# Tuning a minibinder against a Chloroflexota hydrogenase maturation protease

The target is a hydrogenase maturation protease from Chloroflexota. The site is largely helical, mixing exposed hydrophobic side chains with charged residues and a stretch of loop.

Target sequence: MQPEKRRVVLGLGNLLCRDEGIGIHAVQALEQACGEQAGFEWVDGGVLGMSLLPLVEECSHLLVLDAVDAGLPEGSLVELSKEEIPLFAGIRMSEHQVGFQDVLGLASLRGNLPEHVRLLGVQPADLSAGMELSREAAAALPAILERSRAVISEWGHFS

Starting minibinder, 81 residues: MKEIEKLKFTEKEKEFLRAVKSGEFPEEYYPEDYLRVYRIVPEAILEYYGLSENTRITWELFIKLFKEIAKKILELLGEDQ

Co-folded model of the target and the binder:
């Protein structure tokens, strides 16, 4: 019998660069709203990069919350299934968000990619220095929270 | 691939390439030992197969191509055990 794998909501980003912190704000808000009753762990992954590999490899279910530059209107919600996450975007002088794709890639090479991976992102409006989300990003928080709860429910943690 | 022949790989990096080829990874891992190889191989995939960084492929195909390039690197280095 294998040890039970983890179910994690992972916030990524940098609270010091305004909207780049949206994933951290979202995971904190979800923890406040759901707490221990969700059966998920709420993890602030910050900008830890490859140090997150052990966490990823221990998961059966991984929901990633981050700022995502998808070329959409500012504040737009972006949702990527496991298969939609770009595999090559981080290899060509990558931008800061693509480093987590390398962690997923390495986990996959090692045969330890979680069975269930979903990424929920917000198109950022402002990445300058500062602790506060832009108006556009802050306005997206309720939608991220609602969609995150739907993903958690879909994964059946309460059944 | 020609630029890869000029690269020096540490013994830990070669161990990673052999693990990729065999599919048998050690339980302990040190991500820093893998970072340079993990950046080199995907770039070599794009170059060797004429793909762009925007190309979408399955995780299964990505793993297969990674293994093929790792094998070619080991052959070029004389380390294809």
């Amino acid at each position: 019998m294998q040890p039970e794998k983890r179910r994690v909501v992972l916030g990524l980003g940098n609270l010091l660069c305004r909207d780049e912190g949206i994933g951290i704000h979202a995971v904190q808000a979800l923890e406040q709203a759901c707490g221990e009753q969700a059966g998920f762990e709420w993890v602030d992954g910050g900008v830890l990069g490859m140090s997150l590999l052990p966490l990823v490899e221990e998961c059966s279910h991984l929901l990633v919350l981050d700022a995502v530059d998808a070329g959409l209107p500012e504040g737009s919600l972006v949702e990527l299934s496991k298969e939609e996450i770009p595999l090559f975007a981080g290899i060509r002088m990558s931008e800061h968000q693509v480093g987590f794709q390398d962690v997923l890639g390495l986990a996959s090479l090692r045969g330890n990619l979680p069975e269930h991976v979903r990424l929920l992102g917000v198109q950022p409006a402002d990445l300058s220095a500062g602790m506060e989300l832009s108006r556009e990003a802050a306005a997206a928080l309720p939608a991220i929270l609602e969609r995150s709860r739907a993903v958690i429910s879909e994964w059946g943690h309460f059944s | 691939m020609k630029e890869i022949e000029k690269l020096k790989f540490t013994e830990k990096e070669k161990e990673f390439l052999r693990a990729v080829k065999s599919g048998e990874f050690p339980e302990e891992y040190y991500p820093e030992d893998y970072l340079r190889v993990y950046r080199i191989v995907p770039e070599a995939i794009l170059e060797y197969y004429g793909l762009s960084e925007n190309t979408r492929i399955t995780w299964e195909l990505f793993i297969k191509l990674f293994k093929e390039i790792a094998k070619k690197i080991l052959e070029l280095l004389g380390e294809d055990q």

At the outset, the binder covers target Leu87, Phe88 and Ile91, lies along the target helix carrying Gly105, Leu106 and Leu109, and forms salt bridges with target Arg92 and Asp102. Every structure and binding effect here is computed, not measured. Each variant is compared with its parent, the best design so far, and all changes are in the binder.

## 1. p.Lys21Val and p.Tyr29Ile

Under p.Lys21Val and p.Tyr29Ile, the interface is predicted to become neither stronger nor weaker. Binder Tyr29, in a loop, only grazes target Arg110, whereas isoleucine rests against target Leu53, Leu106 and Arg110. Binder Pro31 loses target Met50, however, which may offset the gain. Position 21 has no lasting contact either way, and the parent stays.

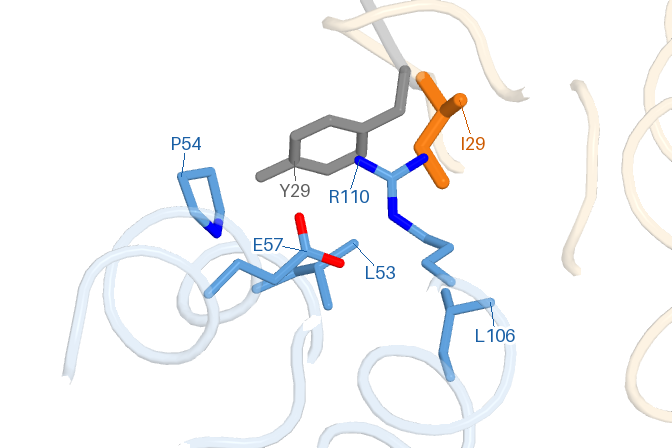
The p.Tyr29Ile change, with the old side chain in gray, the new one in orange, and target residues including Leu53, Leu106 and Arg110 in blue. These views use one predicted model apiece and draw its polar contacts as dashes; the text counts only contacts that most of the models share.

## 2. p.Tyr29Val and p.Glu43Arg

Should the binder carry p.Tyr29Val and p.Glu43Arg, its predicted affinity will rise. The new valine settles against target Leu106, a natural hydrophobic match. In helix 3, position 43 gives up its salt bridge to target Arg92, while binder Arg39 gains a hydrogen bond to the backbone of target Gln97. Neither change can be credited alone, and both go into the new parent.

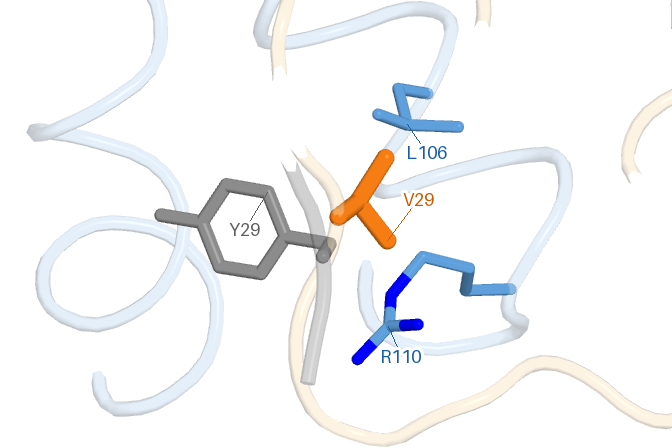
The p.Tyr29Val change near target Leu106 and Arg110, with the old binder laid onto the new pose.

## 3. p.Phe25Tyr and p.Thr58Asn

Under p.Phe25Tyr and p.Thr58Asn, computed affinity goes down. In the parent, Phe25 lies against target Leu109 and Arg110, and Thr58 skims target Glu83 and Leu87. The variant cannot be placed reliably on the target, so its contacts offer no explanation. Both changes are dropped.

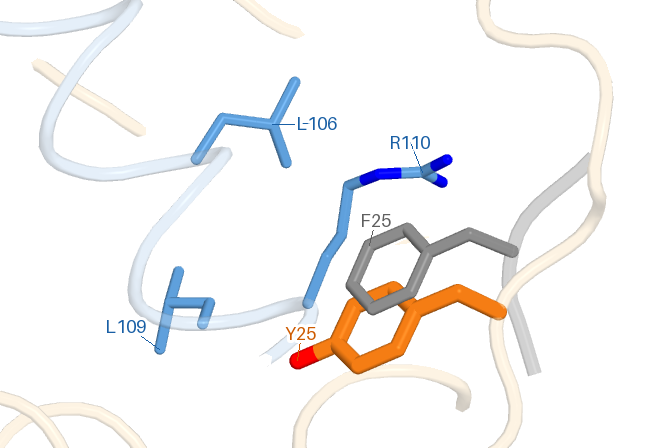
The p.Phe25Tyr change with target Leu106, Leu109 and Arg110.

## 4. p.Pro42Leu and p.Ser52Asp

Under p.Pro42Leu and p.Ser52Asp, the modelled interface becomes much stronger. The parent's Pro42 meets target Phe88, while leucine reaches both Phe88 and Ile91. Nearby, binder Leu35, Arg39 and Arg43 gain packing against target Asp102, Gly90 and Ile91 respectively, though Leu35 leaves target Val98.

Leucine plausibly fills this hydrophobic patch better and suits helix 3 better than proline. Loop position 52 makes no stable contact, but its contribution is not tested separately. Both changes are carried forward.

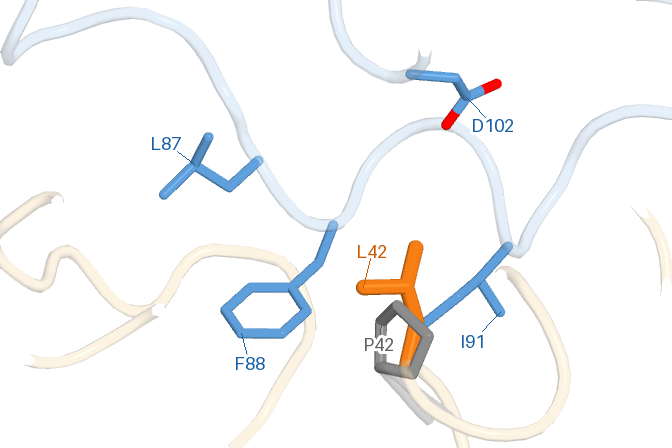
The p.Pro42Leu change among target Leu87, Phe88, Ile91 and Asp102.

## 5. p.Pro31Asp and p.Gln81Glu

Should the binder carry p.Pro31Asp and p.Gln81Glu, its affinity is expected to hold steady. Binder Pro31 sits against target Met50, which aspartate only brushes, and the terminal residue 81 stays off the interface. That Met50 contact seems to be worth little. The parent is kept.

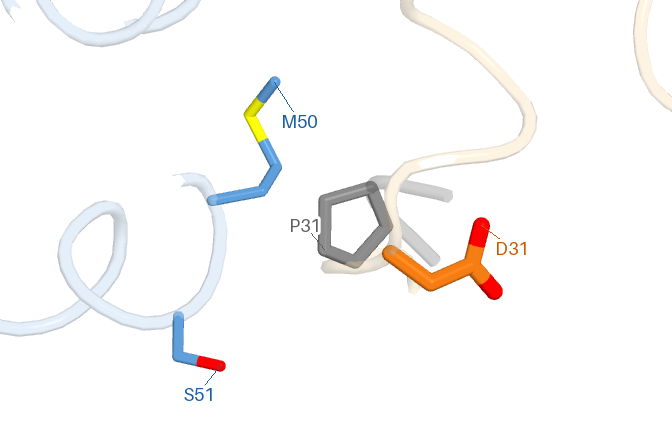
The p.Pro31Asp change beside target Met50 and Ser51.

## 6. p.Leu46Met and p.Ile57Arg

Under p.Leu46Met and p.Ile57Arg, predicted affinity drops sharply. Binder Leu46 touches target Phe88 and Ile91, but methionine keeps only Phe88. Arginine at loop position 57 still meets that ring, yet brings a charge to a hydrophobic patch. Binder Arg39 also loses its hydrogen bonds to the target backbone at Gly90 and Ser94. Either change could be responsible, and neither is kept.

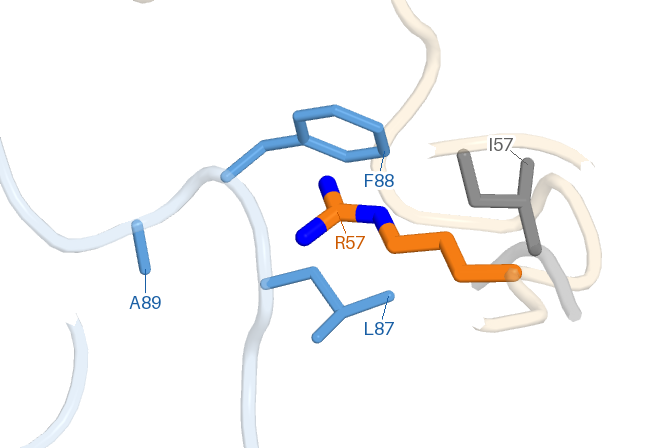
The p.Ile57Arg change next to target Leu87, Phe88 and Ala89.

## 7. p.Tyr48Phe and p.Ile57Lys

Under p.Tyr48Phe and p.Ile57Lys, the interface is predicted to weaken. Binder position 48 has no persistent contact in either form. Lysine at 57 merely grazes target Leu87 and Phe88, so losing isoleucine's packing against Phe88 is the likelier cause. New contacts with target Met93 and Glu95 do not make up the difference, and the parent stands.

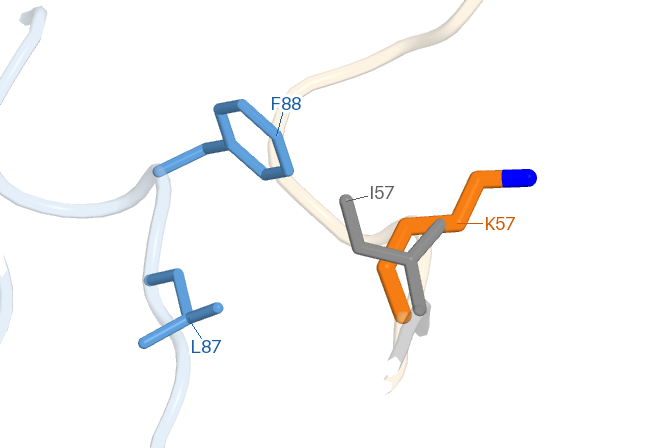
The p.Ile57Lys change with target Leu87 and Phe88.

## 8. p.Ile45Phe and p.Ile57Phe

Should the binder carry p.Ile45Phe and p.Ile57Phe, its computed affinity will fall. Both new rings contact target Phe88, as the isoleucines do, but binder Arg39 and Arg43 lose their packing against target Gly90 and Ile91. The extra bulk may nudge helix 3 out of position, suggesting that shape matters here as well as hydrophobicity. The pair is discarded.

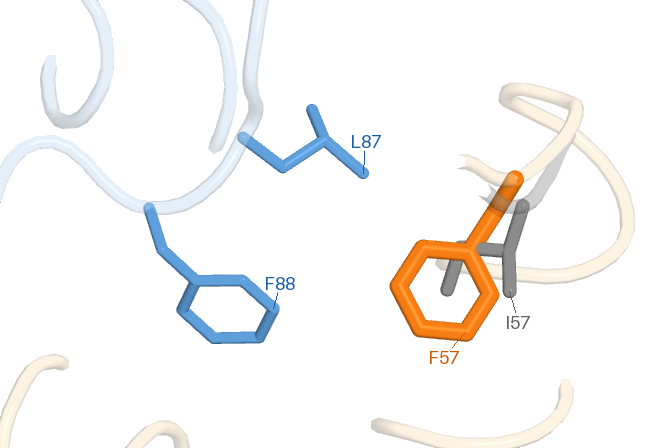
The p.Ile57Phe change alongside target Leu87 and Phe88.

## 9. p.Glu53Lys and p.Ile63Ala

Under p.Glu53Lys and p.Ile63Ala, modelled affinity goes down. Binder Glu53 forms a salt bridge from its loop to target Arg92, and lysine puts like charges together instead. In helix 4, Ile63 covers target Ser108 and Leu109, while alanine scarcely reaches Leu109. Both losses are plausible causes, and the parent is unchanged.

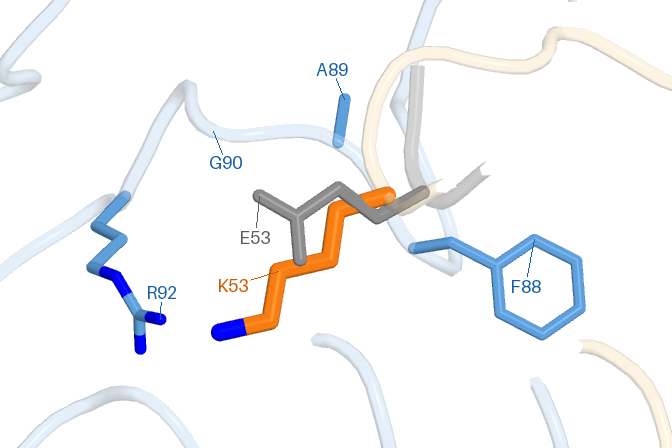
The p.Glu53Lys change near target Phe88, Gly90 and Arg92.

## 10. p.Leu35Thr and p.Tyr38His

Under p.Leu35Thr and p.Tyr38His, the interface is expected to become weaker. Threonine loses leucine's contact with target Asp102. Binder Tyr38 spans target Asp102, Gly105 and Leu109, but histidine retains only Asp102. Glycine leaves room on a helix surface, which the larger ring probably fills better. Binder Arg39 also loses hydrogen bonds to target Ser94 and Gln97. Neither change advances.

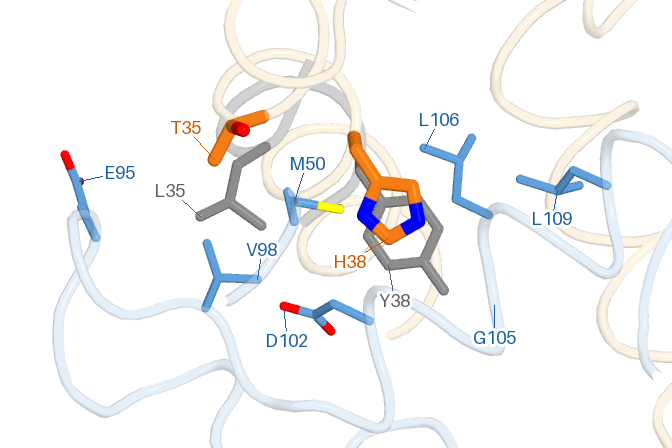
The p.Tyr38His and p.Leu35Thr changes, with target residues including Val98, Asp102, Gly105 and Leu109.

## 11. p.Glu27Gln and p.Pro31Asn

Should the binder carry p.Glu27Gln and p.Pro31Asn, its predicted affinity will stay about level. Loop residue 27 only skims target Arg110, charged or not. Asparagine at 31 loosens the contact with target Met50, while binder Tyr30 picks up target Leu53. This edge again looks tolerant, and the parent remains.

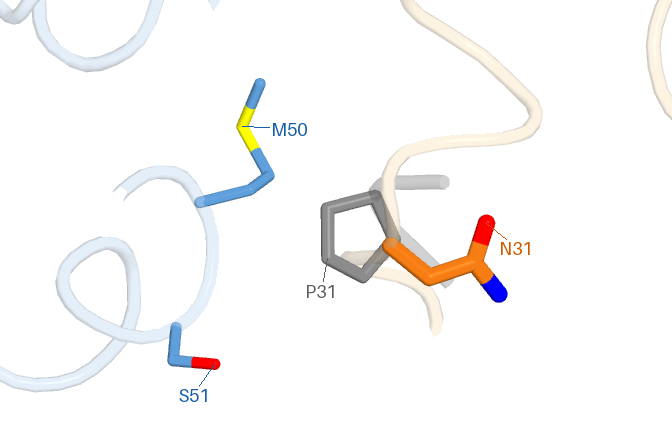
The p.Pro31Asn change beside target Met50 and Ser51.

## 12. p.Val29Leu and p.Trp59Ser

Under p.Val29Leu and p.Trp59Ser, computed affinity declines. Binder Trp59, in helix 4, hydrogen-bonds to the backbone of target Lys82 and nestles among Lys82, Leu87, Leu104, Ser108 and Leu113. Serine makes only glancing contacts, probably leaving that pocket underfilled. Leucine at 29 also loses the contact that valine has with target Arg110 in the current parent, so the cost may be shared. Both are set aside.

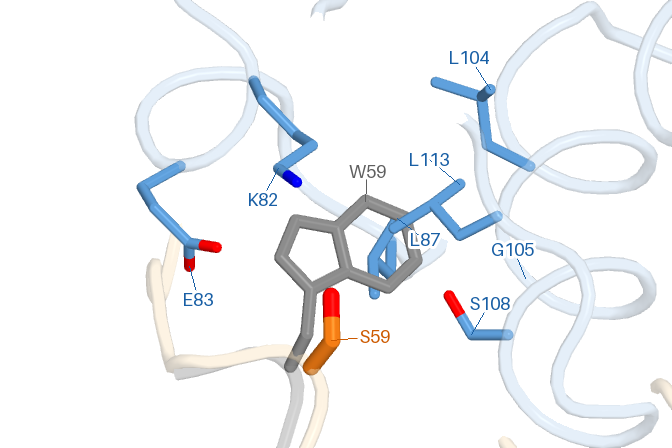
The p.Trp59Ser change amid target residues including Lys82, Leu87, Leu104, Ser108 and Leu113.

## 13. p.Tyr38Val and p.Trp59Val

Under p.Tyr38Val and p.Trp59Val, the predicted interface becomes far weaker. Valine at 38 has no stable hold on the target, and valine at 59 keeps only target Leu113, with no hydrogen bond to Lys82. A small hydrophobic side chain apparently lacks the reach of these rings, though their separate shares are unknown. The parent is retained.

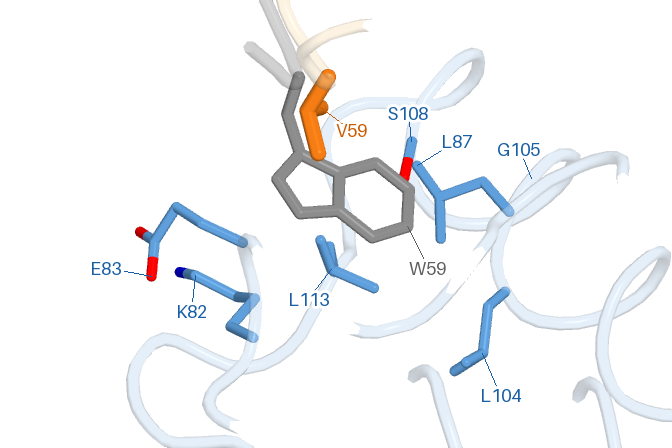
The p.Trp59Val change with target residues including Lys82, Leu87, Leu104 and Leu113.

## 14. p.Phe25Thr and p.Leu42Val

Should the binder carry p.Phe25Thr and p.Leu42Val, its modelled affinity will fall steeply. Threonine at 25 keeps target Arg110 but loses Leu109. Valine at 42 still touches target Phe88 and Ile91, although binder Arg39 comes away from target Gly90. Valine is shorter than leucine and less comfortable in a helix, which may compound the loss of the ring. Neither change is adopted.

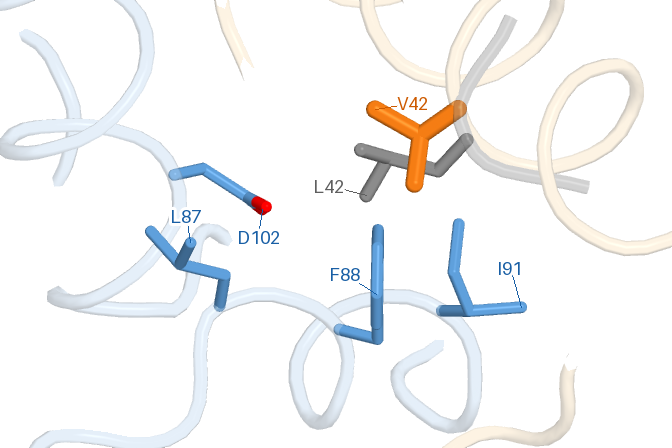
The p.Leu42Val change among target Leu87, Phe88, Ile91 and Asp102.

## 15. p.Thr58Ser and p.Ala70Ser

Under p.Thr58Ser and p.Ala70Ser, predicted affinity holds steady. Serine at 58 gives up only a faint contact with target Glu83, and position 70 in helix 4 does not engage the target before or after. Little changes at the interface, and the parent stays.

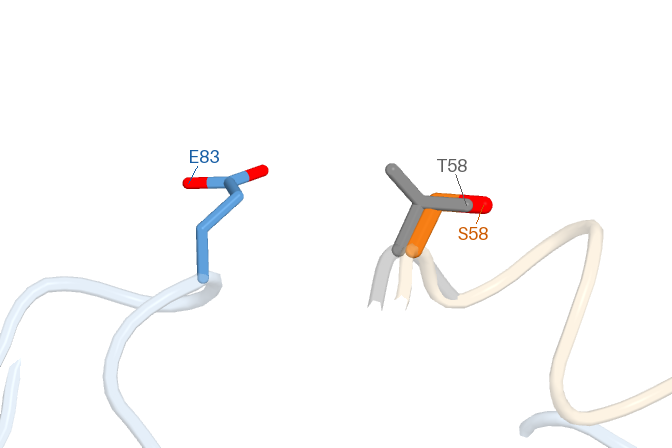
The p.Thr58Ser change near target Glu83.

## 16. p.Phe16Val and p.Trp59Arg

Under p.Phe16Val and p.Trp59Arg, the computed interface weakens. Valine in helix 2 loses phenylalanine's contact with target Leu106. Arginine at 59 gains a salt bridge to target Glu83 and keeps Ser108 and Leu113, but lets go of Lys82, Leu87 and Leu104. The new charge pair seems not to cover the combined losses, so both changes are dropped.

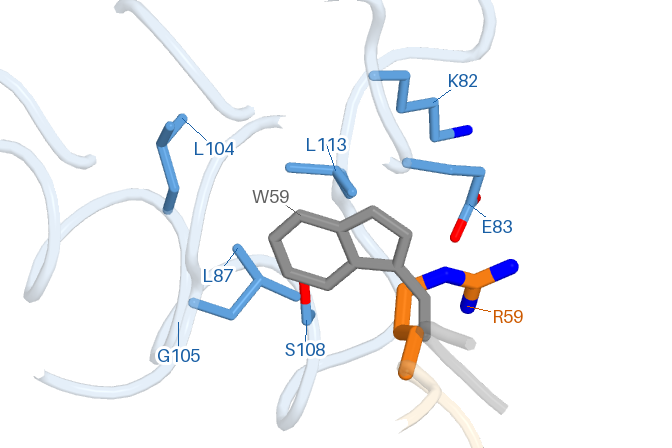
The p.Trp59Arg change with target residues including Lys82, Glu83, Ser108 and Leu113.

## 17. p.Ile45Met and p.Ile63Tyr

Should the binder carry p.Ile45Met and p.Ile63Tyr, its affinity is predicted to fall. Methionine preserves the contact with target Phe88, while tyrosine keeps target Leu109 but loses Ser108. Binder Arg39 also stops packing against target Gly90. These modest differences explain the result only partly, and the compact isoleucines may simply fit better. The parent is kept.

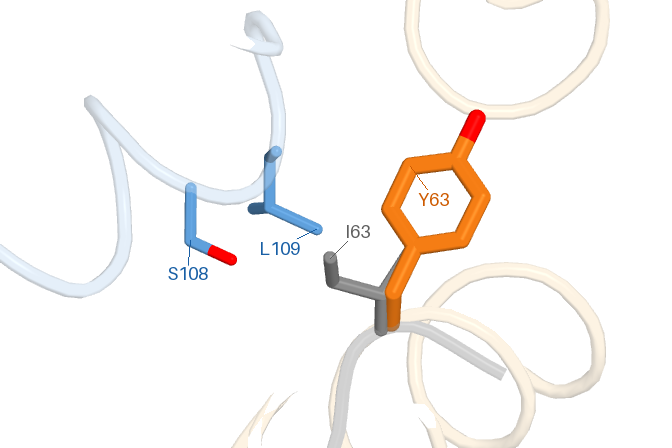
The p.Ile63Tyr change beside target Ser108 and Leu109.

## What this target wants from a binder

The best design is variant 4, which carries p.Tyr29Val, p.Pro42Leu, p.Glu43Arg and p.Ser52Asp. It is predicted to bind far better than the start, and its interface is modelled with confidence.

Final sequence: MKEIEKLKFTEKEKEFLRAVKSGEFPEEVYPEDYLRVYRIVLRAILEYYGLDENTRITWELFIKLFKEIAKKILELLGEDQ

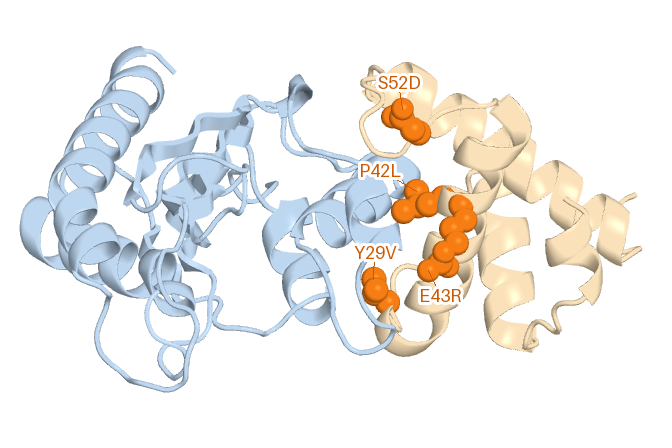
The whole final complex, with the target in pale blue, the binder in pale orange, and side chains that differ from the start as orange spheres.

The predictions favor aliphatic side chains around target Phe88: leucines at binder positions 42 and 46, which also reach target Ile91, and isoleucines at 45 and 57. Along the target helix from Asp102 to Arg110, they favor large rings at binder positions 25, 38 and 59, supported by Ile63. Binder Trp59 both fills a pocket and donates a hydrogen bond, and every variant replacing it fares worse.

The favored design also has well-matched polar contacts. Binder Glu53 pairs with target Arg92, and binder Arg39 pairs with target Asp102 while hydrogen-bonding to the target backbone at Gly90, Ser94 and Gln97. Arg39 itself is never varied, but many variants predicted to be weaker disturb it.

Because the changes come in pairs, these preferences for single positions are inferences. Binder positions 21, 27, 31, 70 and 81 appear to tolerate the substitutions tried. The predictions argue against shrinking the aromatic anchors, placing positive charge or extra rings beside target Phe88, and facing target Arg92 with a positive residue at binder position 53.